Side-chain changes in a minibinder against a Bacillales chagasin-domain protein

The binder covers a surface of loops, short helical stretches and strands on a proteinase inhibitor I42 chagasin domain-containing protein from Bacillales. The 91-residue minibinder meets this surface with its second and third helices. All structures and changes in binding described here come from computation, not experiment.

Target, possibly one domain of the protein: MQQVGLESNGQMLTLQVQKQLEILLPSNPTTGYMWVEIHKGDMKFFRLDSSDIITDGSIEQYGKGGHQRWLITSISPGQSDILFRYQQPWDDTTIDQTFQLTVVVSV

Starting binder: SEEAVRALREAAKRFNELLYYMFLGFMGYVDEVARLKAGGRDTREALRMAELRLRRNKKYIRYLVRKKGADPAEGERIIRGLEEVLREAQQ

Modelled complex:
Amino acid sequence: MQQVGLESNGQMLTLQVQKQLEILLPSNPTTGYMWVEIHKGDMKFFRLDSSDIITDGSIEQYGKGGHQRWLITSISPGQSDILFRYQQPWDDTTIDQTFQLTVVVSV
Amino acid sequence: SEEAVRALREAAKRFNELLYYMFLGFMGYVDEVARLKAGGRDTREALRMAELRLRRNKKYIRYLVRKKGADPAEGERIIRGLEEVLREAQQ
Repeated sequence: MQQVGLESNGQMLTLQVQKQLEILLPSNPTTGYMWVEIHKGDMKFFRLDSSDIITDGSIEQYGKGGHQRWLITSISPGQSDILFRYQQPWDDTTIDQTFQLTVVVSV
Repeated sequence: SEEAVRALREAAKRFNELLYYMFLGFMGYVDEVARLKAGGRDTREALRMAELRLRRNKKYIRYLVRKKGADPAEGERIIRGLEEVLREAQQ
């Protein structure tokens, strides 16, 4: 299973049908910031599953950060973009970072 | 009380995952206030930070109620709990 992070921002990645891609982005939700899914892609070509917050067990010590995780499962050939923004979810004036990825599904 | 804080933590967790983490961030400053008080130290900056985090928690709770269908009554109960925690920290 291929895994990508912030280094893939703005890039194009190709998956064969019936493969998985894991996206793992740094996140510190104790601040009220999280990656918000602005565009999830086209469900005809791939499915974007759950945004889990993954910690090393230290987030319970207050102020420590972790990661948000998504799983992409390719379905049929095609291309679509995803777009996430790191912000306070209730306030679009607080956008700190963006993550854009073009996912190409091929045979 | 510890029991009241524990109940509030569980309520925040049941209400929304991000809110739970924001609650932990808020409690970090509340605990700092207690630590500084115990050491006879100035608490003003820690209290200022706790107040800022309380405002973020309240904004997010209200956002969840207004935009994501969260239960208004439970949201207000959590807000009141957060406010009580901060009030007690100031005593």

Initially, the binder's second helix lies against target Pro29, Met34 and Ile53, and its third against target Pro89 and Trp90. Each variant is compared with the template, the best design up to that point.

1. D31E+R56K is predicted to bind more weakly and is set aside. On the third helix, binder Lys56 still rests on target Trp90 but lacks arginine's hydrogen bond to the target Thr31 backbone. Binder position 31 loses a faint contact with target Tyr62. The missing bond may matter, but neither change is isolated.

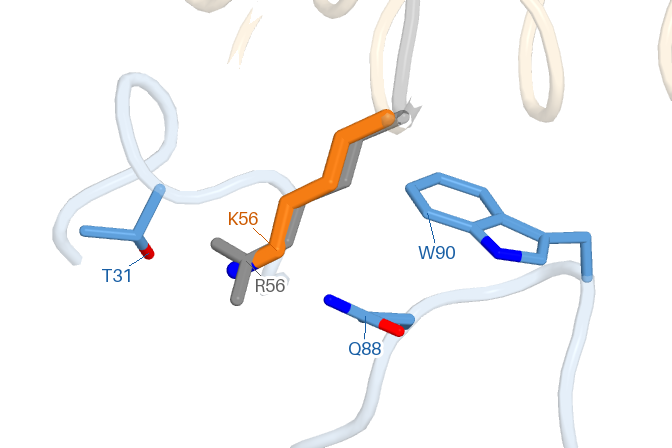
R56K near target Thr31, Gln88 and Trp90, with the old side chain gray, the new one orange and target residues blue. Here and below, any dashes link polar atoms that lie close in one sampled model; the text goes by what most predictions agree on, which may be fewer bonds.

2. Y63W scores above the template and replaces it. Binder Trp63, on the third helix, lies against target Pro89 and Trp90, as tyrosine does. Its broader ring plausibly covers these nonpolar surfaces better.

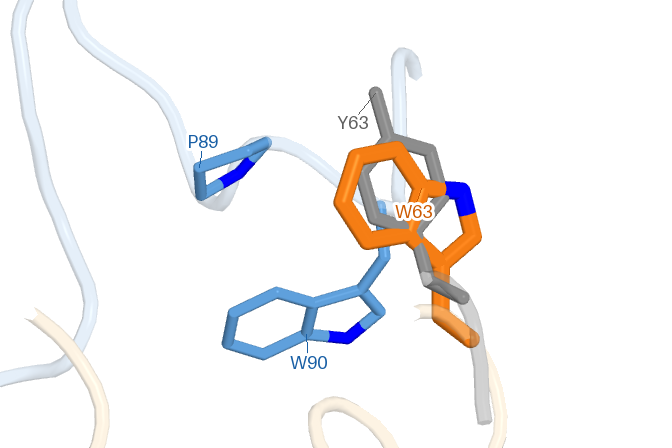
Y63W beside target Pro89 and Trp90.

3. L24E+G28Q+R56T scores level with the template, which stays. On the second helix, binder position 24 leaves target Ile59 and joins Gln28 against target Tyr62, adding a backbone hydrogen bond. Binder Thr56 keeps target Trp90 but loses the Thr31 bond. Gains and losses, including shifts at neighboring residues, may cancel.

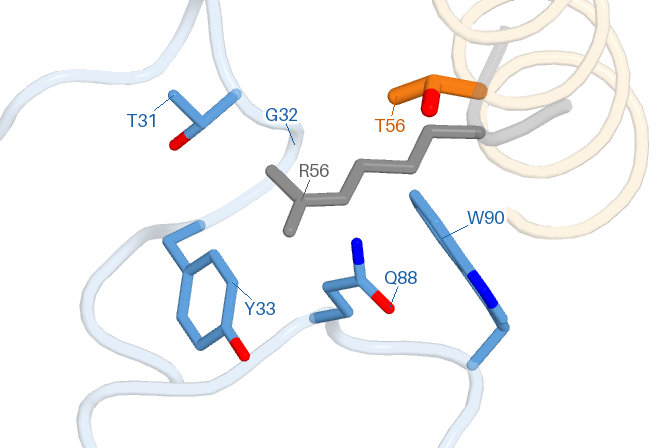
R56T with target Thr31, Gly32, Tyr33, Gln88 and Trp90.

4. T43A leaves predicted binding essentially unchanged and is not kept. Neither side chain at this third-helix position makes lasting contact with the target.

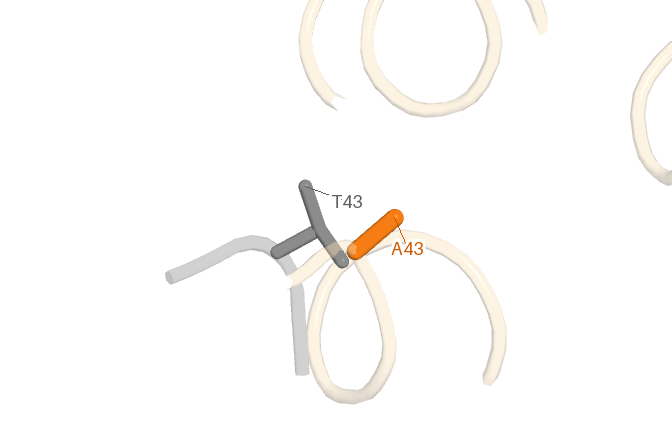
T43A, with no target residue close enough to be drawn.

5. Y29W scores below the template and is dropped. Binder Tyr29, on the second helix, only grazes target Tyr62, and tryptophan finds no stable partner. Binder Leu18 also loses target Pro89, so the larger ring may disturb the fit indirectly.

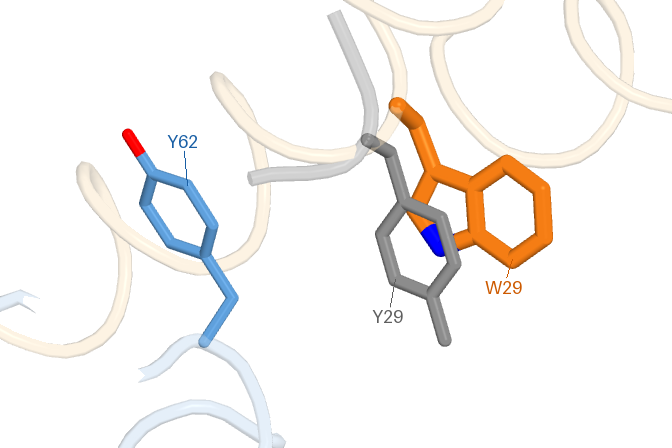
Y29W near target Tyr62.

6. L18M+L24N+R56P is predicted to bind more tightly and becomes the template. Binder Met18 keeps target Pro29 and Met34 and trades Pro89 for Ile53 and Gln68, a reach that suits a long, flexible side chain. Binder Asn24 moves from target Ile59 to Tyr62, while Pro56 rests on target Thr31 and Trp90 without arginine's hydrogen bond.

Elsewhere, binder Tyr60 gains target Met34, and Trp63 bonds to the target Pro89 backbone, while binder Tyr21 and Met22 lose some packing. No single change can be credited.

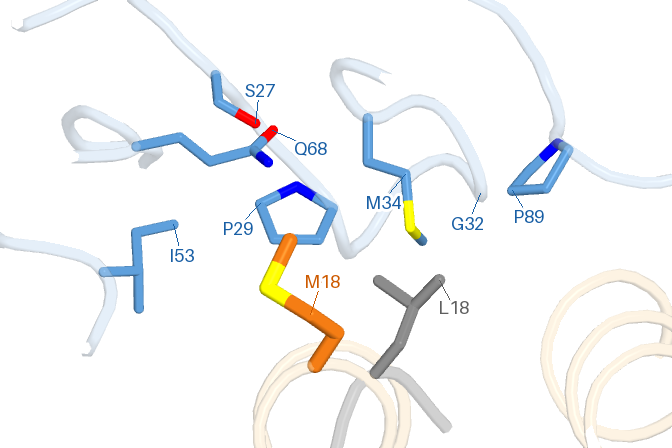
L18M among target Pro29, Met34, Ile53, Gln68 and Pro89.

7. W63F scores about the same, and tryptophan is retained. Phenylalanine cannot donate the hydrogen bond to the target Pro89 backbone, but still covers Pro89 and Trp90. Ring packing thus appears to matter more here than that bond.

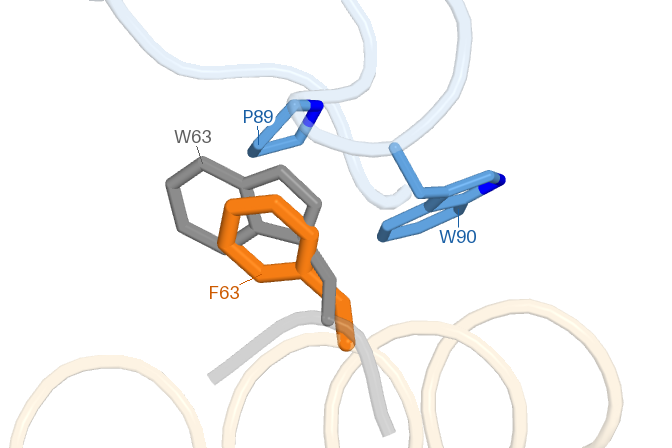
W63F against target Pro89 and Trp90.

8. With N24H, predicted binding holds steady and the template stands. Histidine contacts target Ile59 and Glu60 instead of Tyr62, suggesting that this position can switch partners at little cost.

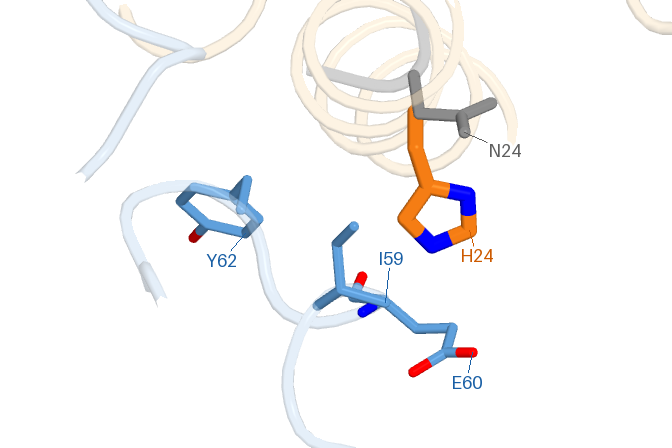
N24H with target Ile59, Glu60 and Tyr62.

9. Y21Q scores on a par with the template and is not adopted. On the second helix, glutamine keeps tyrosine's contacts with target Pro29 and Ile53 but loses Thr55. An aromatic ring seems dispensable here.

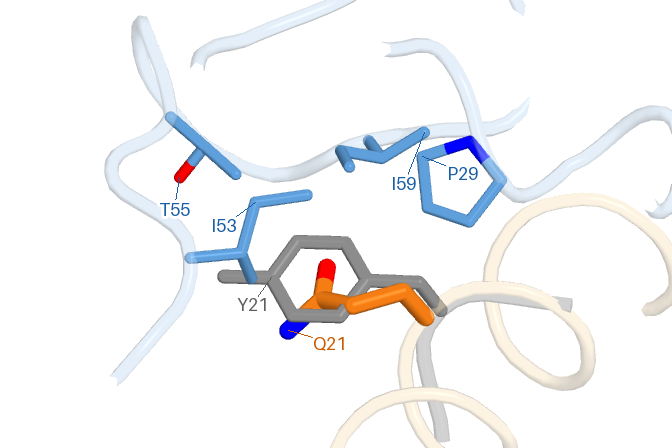
Y21Q beside target Pro29, Ile53, Thr55 and Ile59.

10. G28S makes no clear predicted difference, so glycine stays. Neither residue holds a contact with the target. Binder Tyr21 gains hydrogen bonds to the backbone of target Tyr62 and Gly65, and binder Arg53 meets target Thr30, without evident benefit.

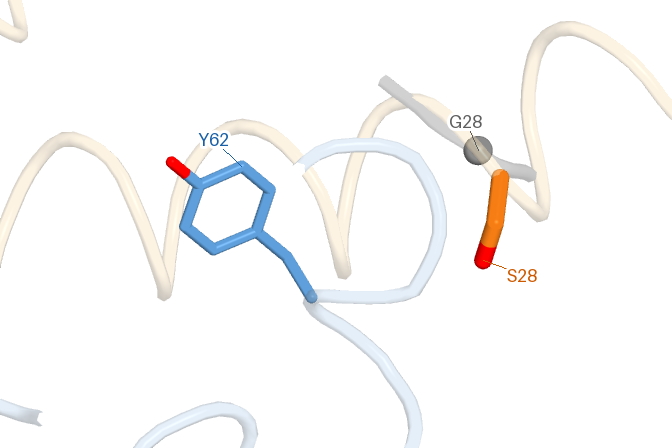
G28S near target Tyr62.

11. Y60F matches the template in predicted binding and is not carried forward. At this third-helix position, phenylalanine covers target Met34, Pro89 and Trp90 just as tyrosine does. The hydroxyl apparently adds little on this nonpolar patch.

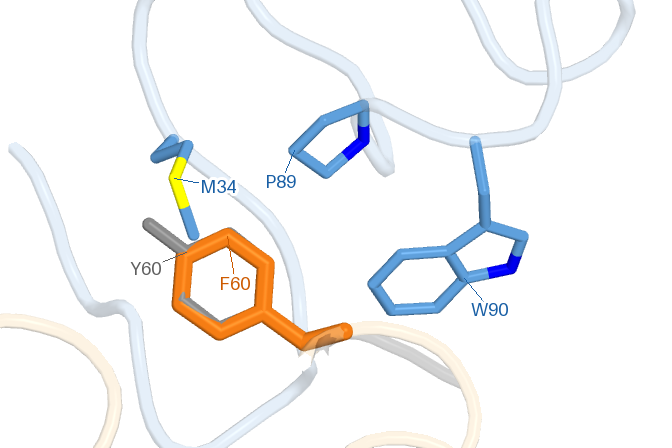
Y60F against target Met34, Pro89 and Trp90.

12. E17A scores alongside the template, which is retained. Binder Glu17, on the second helix, lies against target Asp52, bringing like charges together. Alanine removes that repulsion but also most of the contact, and the effects may offset each other.

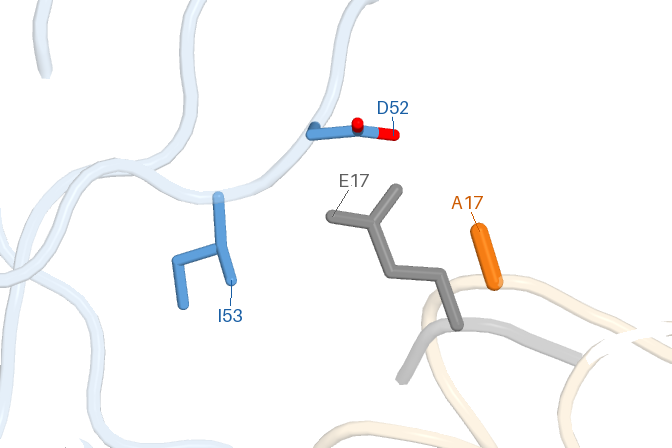
E17A near target Asp52 and Ile53.

13. Y60M is predicted to bind far more weakly and is discarded. Methionine keeps target Trp90 but loses Met34 and Pro89. Since phenylalanine is tolerated, the patch appears to need a flat ring that spans it, rather than merely a nonpolar side chain.

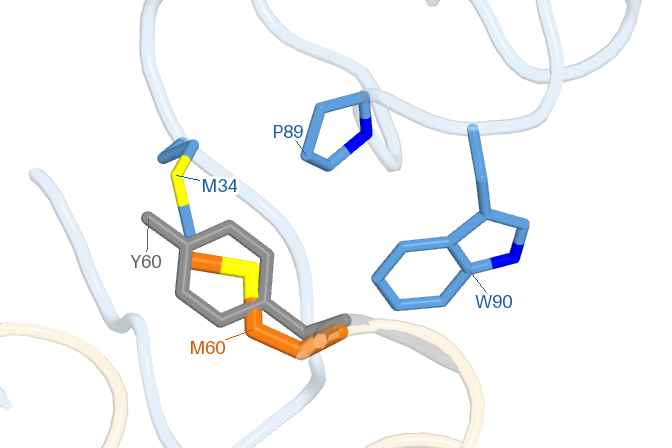
Y60M with target Met34, Pro89 and Trp90.

14. E17Q+P56K scores above the template and takes its place. Binder Gln17 stays against target Asp52 without the like charge and hydrogen-bonds to the backbone of target Ser51 and Asp52. Binder Lys56 keeps target Trp90 and bonds to the Thr31 backbone, which it does not do in variant 1. Binder Met22 regains target Trp90. Either change, or both, could explain the gain.

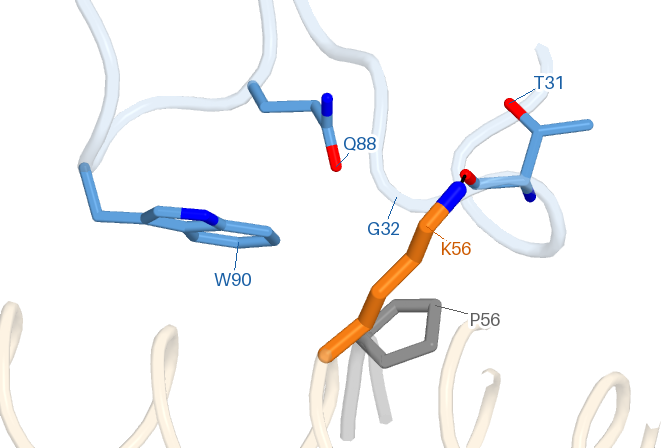
P56K with target Thr31, Gly32, Gln88 and Trp90.

15. For M18Q+E51R, predicted binding is weaker, and the template stays. Binder Gln18 keeps target Pro29 and bonds to the backbone of Pro29 and Tyr33, but gives up Met34, Ile53 and Gln68. Binder position 51, on the third helix, has no lasting target contact before or after. Lost packing is a plausible cause, though the changes are not separated.

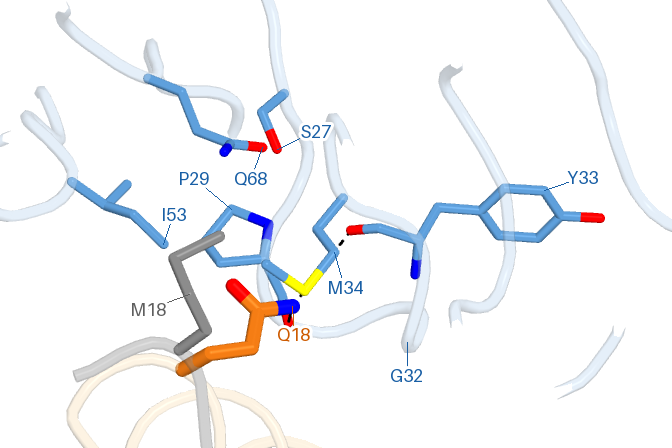
M18Q among target Pro29, Tyr33, Met34, Ile53 and Gln68.

16. Q17A+K59S scores much like the template and is not kept. Binder Ala17 loses the backbone bonds and only brushes target Asp52. On the third helix, binder Ser59 touches target Trp90 as lysine does, and Lys56 gains a hydrogen bond to target Gln88. Glutamine's bonds may be dispensable, or their loss may be compensated.

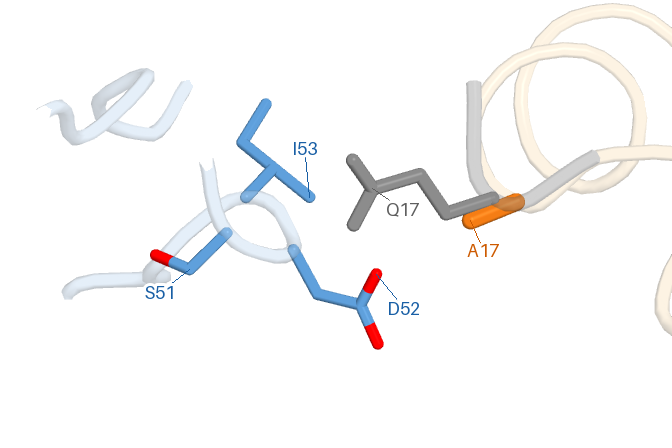
Q17A near target Ser51, Asp52 and Ile53.

17. G28A has no appreciable effect on predicted binding, and the template is unchanged. The added methyl reaches target Tyr62, but this small contact appears to contribute little.

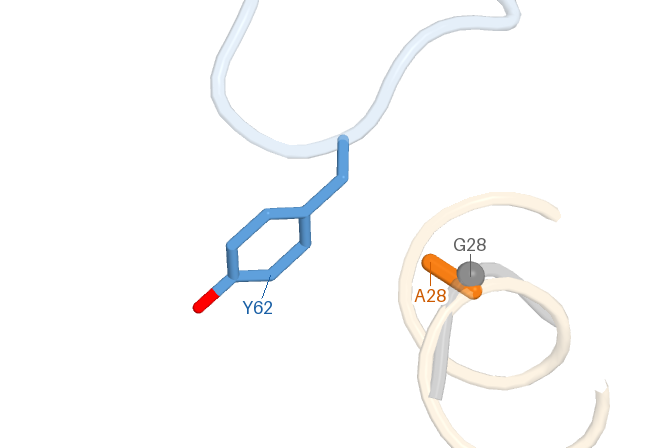
G28A beside target Tyr62.

18. M18Q+G28A+E51R scores level with the template and is not adopted. Binder Gln18 makes the same backbone bonds as in variant 15, but now touches target Ile53 as well as Pro29. Binder Ala28 meets target Tyr62, Arg51 remains without a partner, and Gln17 loses its packing on target Asp52. The retained Ile53 contact may soften the loss of methionine, although the contacts do not settle why adding G28A helps here.

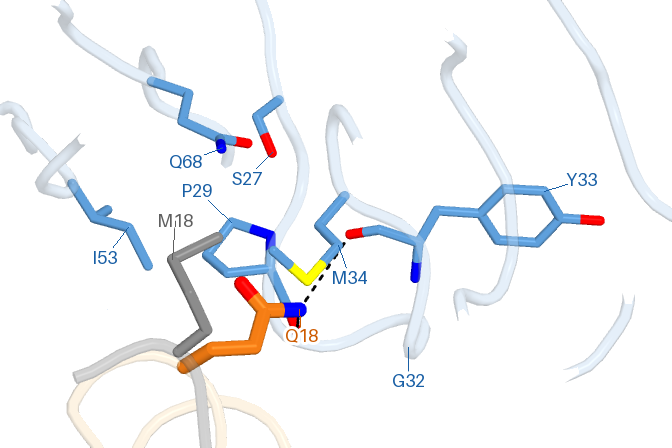
M18Q with target Pro29, Tyr33, Met34, Ile53 and Gln68.

The best design is variant 14, which differs from the start by E17Q+L18M+L24N+R56K+Y63W. It is predicted to bind far more tightly than the starting binder, and its modelled interface is assigned with confidence.

Final binder: SEEAVRALREAAKRFNQMLYYMFNGFMGYVDEVARLKAGGRDTREALRMAELRLRKNKKYIRWLVRKKGADPAEGERIIRGLEEVLREAQQ

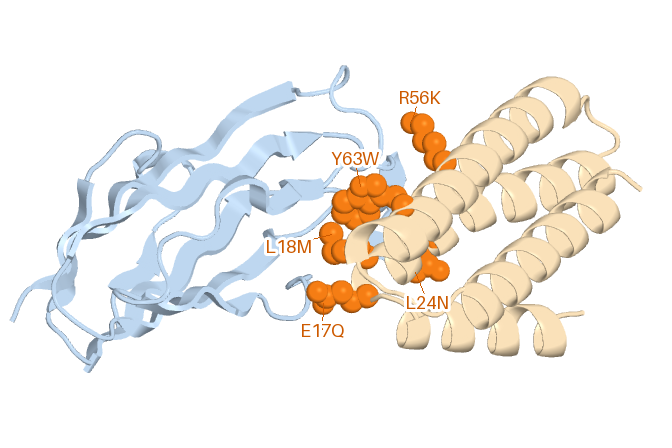
The final complex, with the target pale blue, the binder pale orange and side chains that differ from the start as orange spheres.

The predictions favor, above all, aromatic cover of the target's Met34, Pro89 and Trp90 patch. Binder position 60 needs a ring, either tyrosine or phenylalanine, and methionine should be avoided there. At binder position 63, tryptophan scores above tyrosine, and phenylalanine matches tryptophan in a later template. At binder position 18, the predictions lean toward a flexible nonpolar side chain reaching target Pro29, Met34 and Ile53, with glutamine a less reliable choice.

Around this core, the best design places neutral Gln17 beside target Asp52 and uses binder Arg53 and Lys56 to bond to the backbone of target Thr30 and Thr31. The individual value of these polar contacts is unresolved. Binder positions 21, 24, 28 and 43 tolerate the substitutions tried, while tryptophan at position 29 is disfavored. Extra contact with target Tyr62 brings no clear predicted gain on its own.